# Designing a minibinder for an archaeal PadR protein

The target is an archaeal protein containing the N-terminal domain of a PadR transcription regulator.

Target sequence: MFVAMFVDIEHPHEHYKPYHHHPHHKDVEPPPLPPIRGLLSLAILCLIKQKPTYGSQVYQDLKEKFGLAAPRPLIYTLLRRLEKGGLVTSTWEIPESGPARRVYRITEEGLDILKDAAVKLREIIPLIEKIIKAIEEN

The site spans helices, strands and a loop, and the binder is a 68-residue miniprotein.

Starting binder: SRARLIAAARGKGYYVEVVELDGNYYLLYMENEDAQEAHAFQVLKSQVETEALILKAGEEAKAIVENQ

Predicted starting complex, target first:
Amino acid sequence: MFVAMFVDIEHPHEHYKPYHHHPHHKDVEPPPLPPIRGLLSLAILCLIKQKPTYGSQVYQDLKEKFGLAAPRPLIYTLLRRLEKGGLVTSTWEIPESGPARRVYRITEEGLDILKDAAVKLREIIPLIEKIIKAIEEN
Amino acid sequence: SRARLIAAARGKGYYVEVVELDGNYYLLYMENEDAQEAHAFQVLKSQVETEALILKAGEEAKAIVENQ
Repeated sequence: MFVAMFVDIEHPHEHYKPYHHHPHHKDVEPPPLPPIRGLLSLAILCLIKQKPTYGSQVYQDLKEKFGLAAPRPLIYTLLRRLEKGGLVTSTWEIPESGPARRVYRITEEGLDILKDAAVKLREIIPLIEKIIKAIEEN
Repeated sequence: SRARLIAAARGKGYYVEVVELDGNYYLLYMENEDAQEAHAFQVLKSQVETEALILKAGEEAKAIVENQ
């Protein structure tokens, strides 16, 4: 099944779009609920956390591990953003045969972002379940 | 950086970087700066800071286009 690309929010270049969710008083503003683009970026980070990853392989790896399909230009843009944000680094690998390939490795900041994201995603699971139940009610 | 941009402009879409790996120097040709794969050609260290690098980059970009 083709999973539609979820950058249907009018601002595809933002990491997260805040919903009408107010910031907490005692902390810096909580990150907004992740848009689908944000989930795609987290999935890419998960691939890179497991092992150094060729950017050209990410398209196939997303399909195989997560059942996610996204256009290659979007994936390459997200990889660039992750690198510019300091969540990954890249180097070139020049093999004995075939093209040179960009290899990504996760940074300590990338690992911290994944840990924080897991906590926040777990917090919204009950909301998602309540919405699904409401949709399915007679 | 100007030499890489000139080669890319003249080659109609090839972006060029110079990298060093394990003491060897390479010209990397890619379709744009976001590309995840590149054509790699080894160059001499002495070429890296000279006009010879610009000429080689132009010749290799031309060869890539003509073979596509």

Binder strand residues Leu28, Met30 and Ala38 rest against target Trp92, to which binder Glu17 hydrogen-bonds, while binder Leu21 and Tyr26 cover target Ile94. Binder Asp34, Gln36 and Glu37 reach the helices around target Ser56, Tyr76 and Arg80.

All structures and binding effects here are computed predictions, not experimental measurements. Each mutant is built from, and compared with, the best design so far.

## Leu21Tyr and Glu37Arg

Leu21Tyr with Glu37Arg is strongly disfavored by the calculation. Leu21 originally touches target Ile94, and Glu37 hydrogen-bonds to target Ser56 beside target Arg101. No reliable complex emerges, so repulsion between the arginines and crowding by tyrosine remain conjectures.

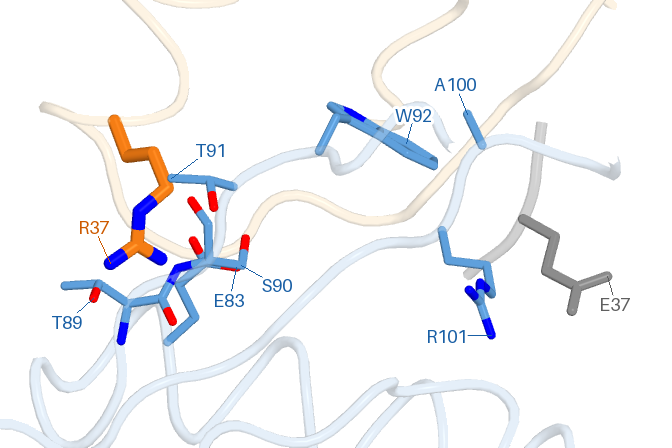
Glu37Arg overlaid on the earlier pose, with the old side chain gray, the new one orange and target residues, including Trp92 and Arg101, blue. Only one of the repeated predictions is pictured each time, with dashes for its possible hydrogen bonds; the description keeps to bonds found in a majority of the models.

## Leu28Ile and Asp34Phe

Together, Leu28Ile and Asp34Phe are predicted to impair binding. Ile28 keeps target Trp92 and adds target Ile94, while Phe34, in a loop, trades target Tyr76 for Thr77. Losing a polar group beside target Arg80 may outweigh the added packing.

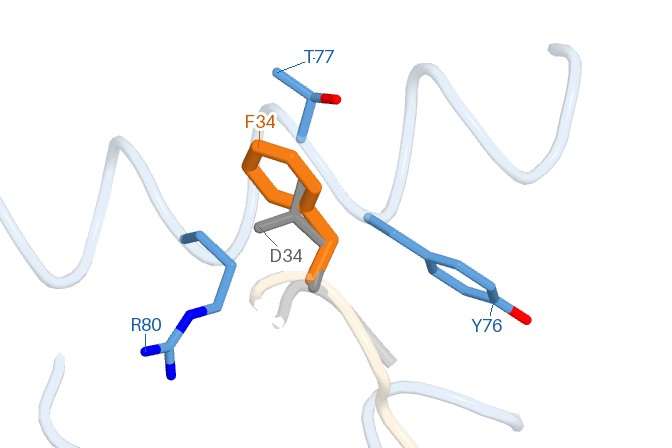
Asp34Phe with target Tyr76, Thr77 and Arg80.

## Leu28Tyr

With Leu28Tyr, predicted binding is greatly reduced. Leucine lies against target Trp92, whereas the mutant cannot be placed with confidence. A large, rigid ring probably does not fit there.

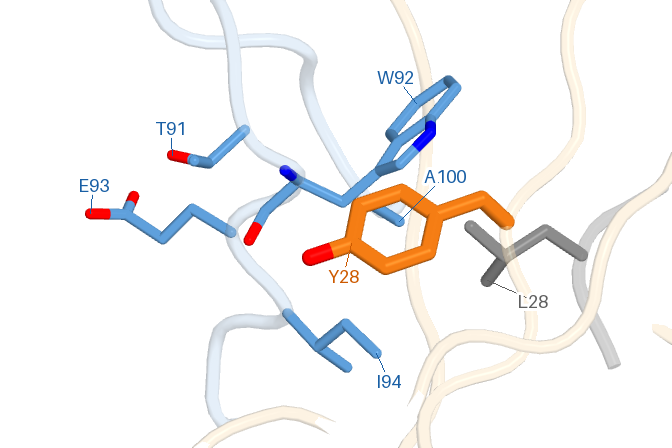
Leu28Tyr overlaid on the earlier pose, near target Trp92 and Ile94.

## Ala38Arg

Ala38Arg is predicted to impair binding severely. Alanine touches target Trp92 while its backbone hydrogen-bonds to that of target Ala100. The mutant has no dependable binding mode, perhaps because such closely paired strands leave no room for arginine.

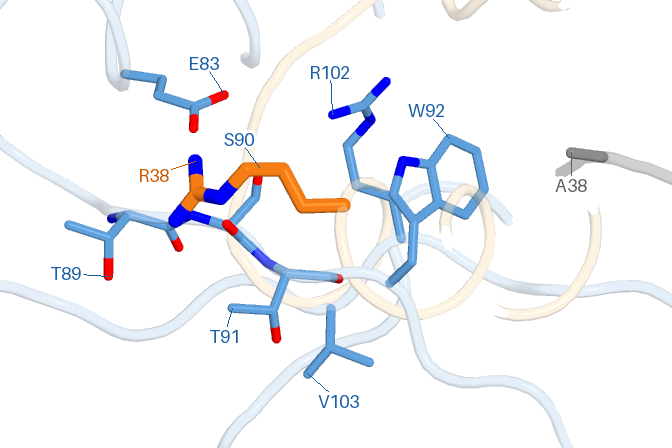
Ala38Arg overlaid on the earlier pose, near target Trp92 and Arg102.

## Ala38Val

The calculation also strongly disfavors Ala38Val, and again the docking is uncertain. Since even a modest hydrophobic side chain fails, size or branching beside target Trp92 seems a likelier problem than charge alone.

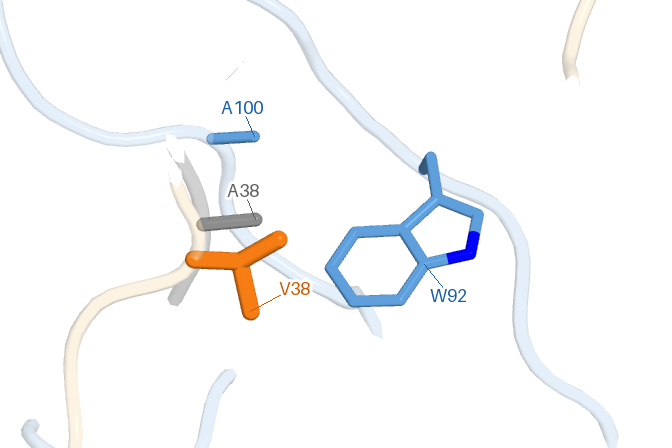
Ala38Val with target Trp92 and Ala100.

## Leu21Val and Gln36Leu

Predicted binding is sharply reduced by Leu21Val with Gln36Leu. Gln36 nestles among target Gly55, Ser56, Tyr76 and Tyr104, hydrogen-bonding to the last. A leucine side chain cannot make that bond, and valine may fall short of target Ile94, but there is no trustworthy structure to check either idea.

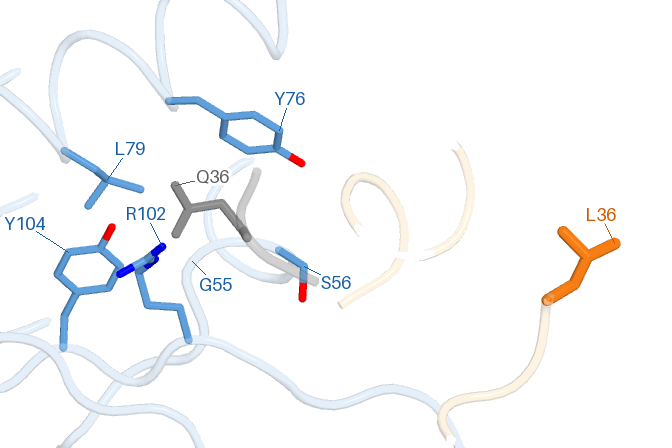
Gln36Leu overlaid on the earlier pose, near target Ser56, Tyr76 and Tyr104.

## Leu53Asp

Leu53Asp is predicted to improve binding and is carried forward. This helix position has no persistent contact with the target as either leucine or aspartate, so the contacts do not explain the gain.

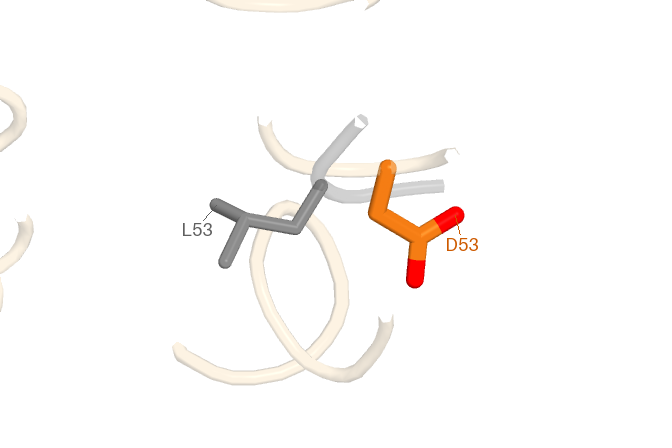
Leu53Asp, with the old binder overlaid on the new pose and no target residue near enough to draw.

## Tyr26Met and Leu28Thr

The pair Tyr26Met and Leu28Thr is heavily disfavored by the calculation. The original side chains cover target Ile94 and Trp92, respectively, and the mutant finds no convincing placement. Flexible methionine and small, polar threonine may cover this hydrophobic patch poorly.

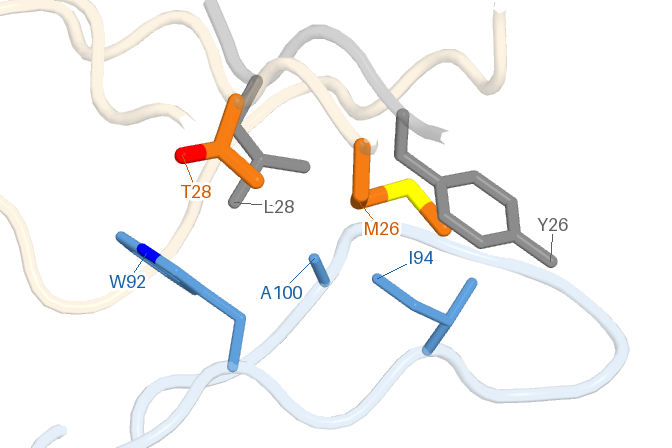
Tyr26Met and Leu28Thr with target Trp92, Ile94 and Ala100.

## Leu28Tyr and Gln36Ser

Combining Leu28Tyr with Gln36Ser greatly reduces predicted binding and leaves the complex ill defined. Serine is probably too short to reach target Tyr104 as glutamine does. However, Leu28Tyr already fails alone, so the serine's own cost is unknown.

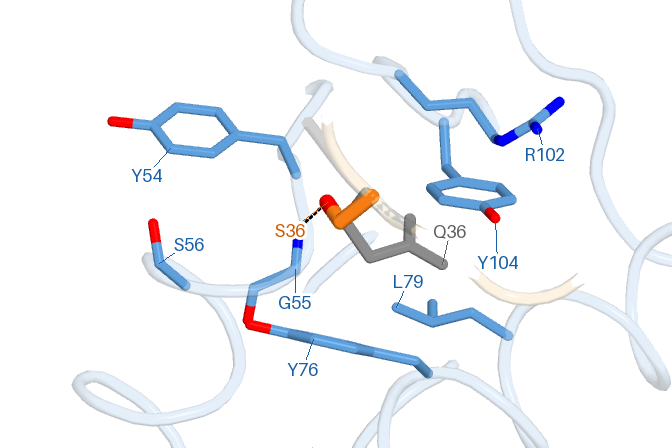
Gln36Ser with target Ser56, Tyr76 and Tyr104.

## Asp34Leu and Glu37Val

Asp34Leu with Glu37Val is predicted to impair binding badly. In the best design so far, these acidic residues hydrogen-bond to target Thr77 and Ser56, respectively. Hydrocarbon side chains can do neither, which may be why no reliable arrangement is found.

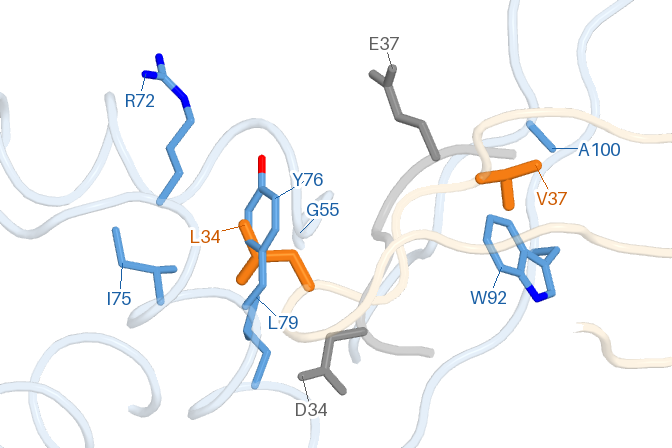
Asp34Leu and Glu37Val overlaid on the earlier pose, near target Tyr76, Leu79 and Trp92.

## Leu28Ile

With Leu28Ile alone, predicted binding is essentially unchanged, and leucine is retained. Isoleucine still meets target Trp92, although the binder shifts and its Glu33 gains a salt bridge to target Lys84. This tolerance suggests that Asp34Phe caused the earlier loss, though that mutant lacked Leu53Asp.

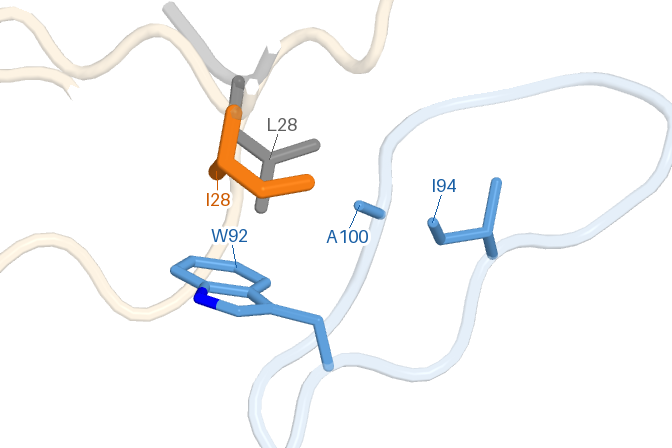
Leu28Ile with target Trp92, Ile94 and Ala100.

## Glu17Arg and Asp34Ile

The calculation disfavors Glu17Arg with Asp34Ile. Glu17 hydrogen-bonds to target Trp92 and forms a salt bridge with target Arg102, whereas arginine sets two positive charges side by side. Ile34 stays against target Tyr76 and Arg80 but loses the bond to target Thr77. Either change could account for the loss.

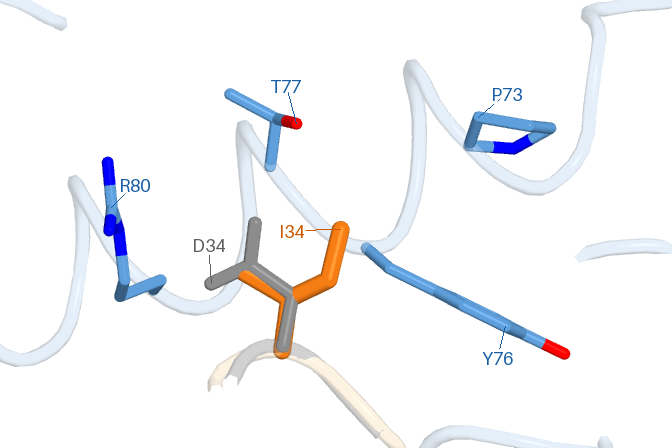
Asp34Ile with target Tyr76, Thr77 and Arg80.

## Asn32Tyr

Predicted binding is much reduced by Asn32Tyr. The loop asparagine has no lasting target contact, and tyrosine only grazes target Tyr76. Binder Asp34 loses its hydrogen bond to target Thr77, suggesting that the replacement disturbs the loop's shape.

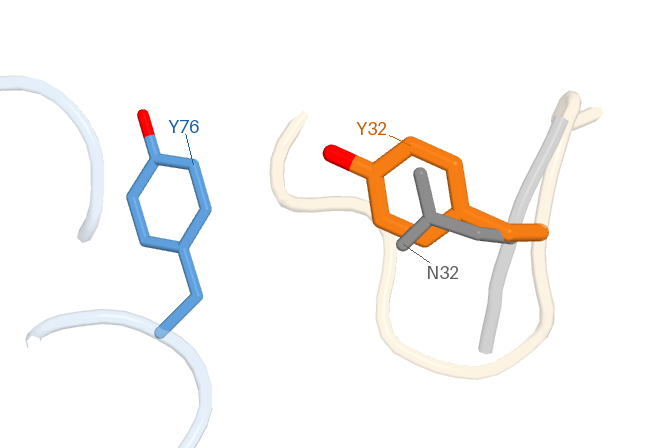
Asn32Tyr with target Tyr76.

## Lys12Glu and Asp34Asn

Lys12Glu with Asp34Asn is strongly favored by the calculation, and both are kept. Asn34 preserves aspartate's packing against target Tyr76 and Arg80 and its hydrogen bond to target Thr77. Loop position 12 makes no stable contact before or after. Elsewhere, binder Arg2 now lies against target Thr91 and Arg105, despite the like charges. These contacts do not readily explain so large a gain, and neither replacement can be credited alone.

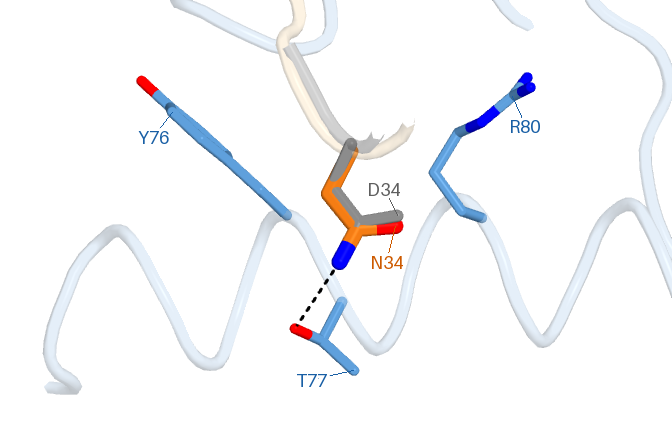
Asp34Asn with target Tyr76, Thr77 and Arg80.

## Glu17Lys and Leu21Phe

Glu17Lys and Leu21Phe together are predicted to impair binding greatly. Glu17 by now forms salt bridges with target Arg80 and Arg102. Lysine gives up both, along with the bond to target Trp92, while Phe21 still touches target Ile94. Charge reversal is the likelier cause, consistent with the Glu17Arg mutant, though neither isolates it.

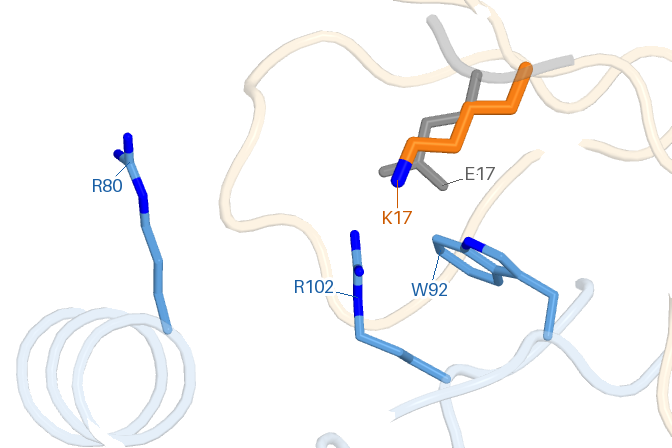
Glu17Lys with target Arg80, Trp92 and Arg102.

## Gln36Arg and Glu37Thr

For Gln36Arg with Glu37Thr, predicted binding is steeply reduced, and the binder's position becomes uncertain. Arginine may overfill glutamine's niche by target Tyr104, and threonine may not reach target Ser56 as glutamate does.

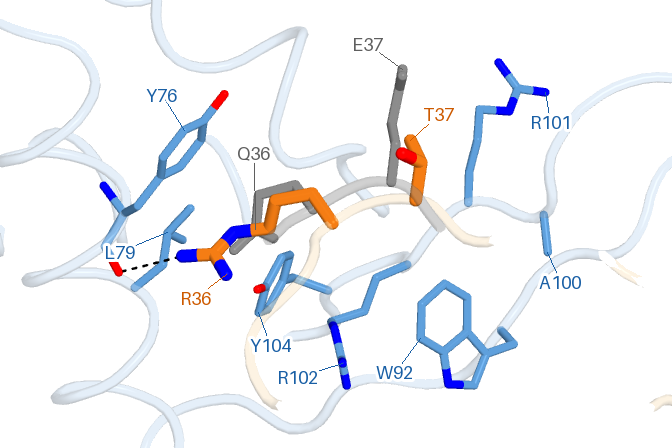
Gln36Arg and Glu37Thr with target Tyr76, Arg101, Arg102 and Tyr104.

## Arg2Leu and Gln36Trp

The calculation strongly disfavors Arg2Leu with Gln36Trp. Leu2 lets go of target Thr91 and Arg105. Trp36 keeps the backbone bond to target Arg102 and reaches target Ile75, but loses the bond to target Tyr104. Neighboring hydrogen bonds to target Ser56, Thr77 and Arg80 also vanish, as though the bulky ring displaces the loop.

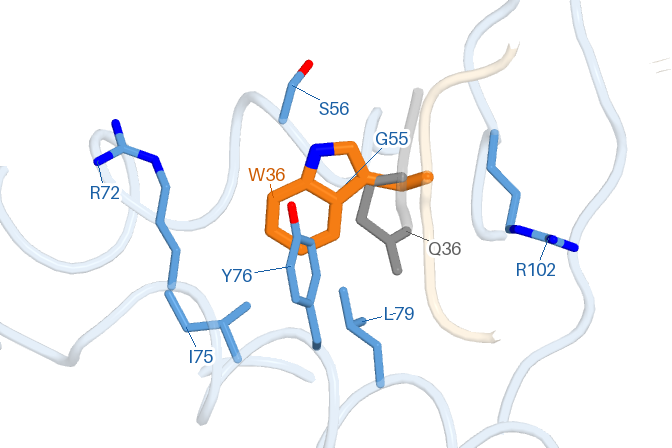
Gln36Trp with target Ser56, Ile75, Tyr76 and Arg102.

## Arg2Leu and Asn34Asp

Arg2Leu with the reversion Asn34Asp greatly reduces predicted binding. Position 34 keeps its contacts, while Leu2 again loses target Thr91 and Arg105. That points toward position 2, although a preference for neutral asparagine could also contribute.

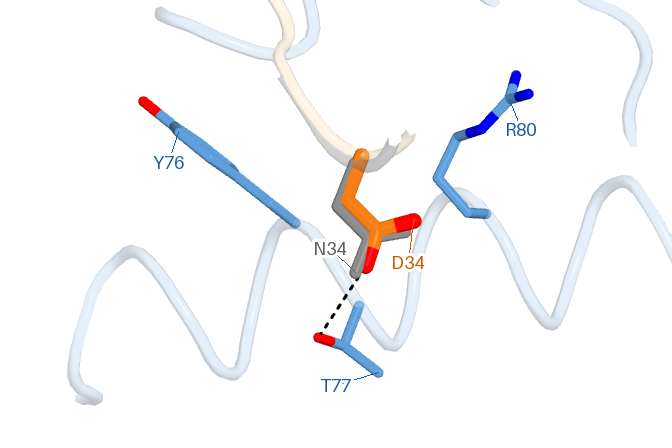
Asn34Asp with target Tyr76, Thr77 and Arg80.

## Arg2Tyr and Ala3Ser

Predicted binding is improved by Arg2Tyr with Ala3Ser, and both are adopted. Tyr2 retains the packing against target Thr91 and Arg105 and replaces the like-charge pairing with a hydrogen bond. Where Ala3 only brushes the target, Ser3 hydrogen-bonds to the backbone of target Trp92. Both plausibly help.

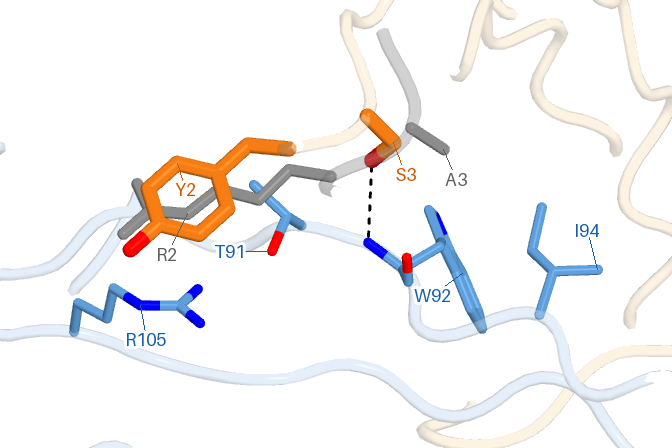
Arg2Tyr and Ala3Ser with target Thr91, Trp92, Ile94 and Arg105.

## What this target wants from a binder

The best design overall carries Arg2Tyr, Ala3Ser, Lys12Glu, Asp34Asn and Leu53Asp, and its predicted binding is far better than that of the starting binder.

Final binder: SYSRLIAAARGEGYYVEVVELDGNYYLLYMENENAQEAHAFQVLKSQVETEADILKAGEEAKAIVENQ

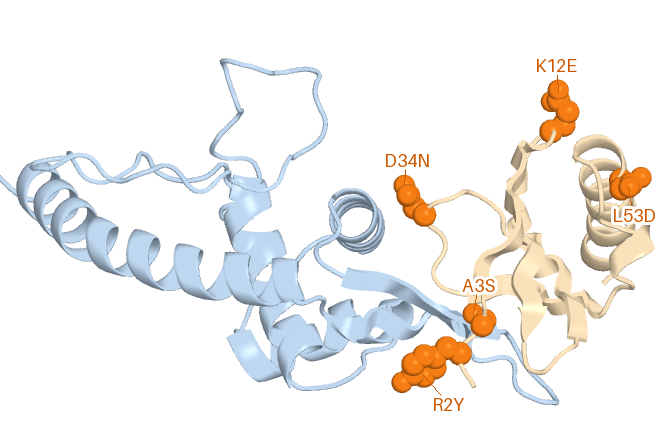
The final complex, with the target pale blue, the binder pale orange and side chains that differ from the start as orange spheres.

Over target Trp92 and Ile94, the predictions favor a fitted hydrophobic surface made of binder Leu21, Tyr26, Met30, leucine or isoleucine at 28, and a small alanine at 38. Beside it, they favor an acidic binder residue at 17, facing target Arg80 and Arg102.

Toward the helices, the preferred binder side chains are polar: Asn34 for target Thr77, Gln36 for target Tyr104 and Glu37 for target Ser56. At the binder's N-terminus, Tyr2 and Ser3 are favored together as hydrogen-bonding partners. Binder Asp53 is favored too, without any steady contact.

The predictions argue against added bulk at binder positions 28 and 38 and against tyrosine at 32. On the evidence of paired replacements, they also discourage positive charge at 17 and hydrophobic substitutes at 34, 36 and 37.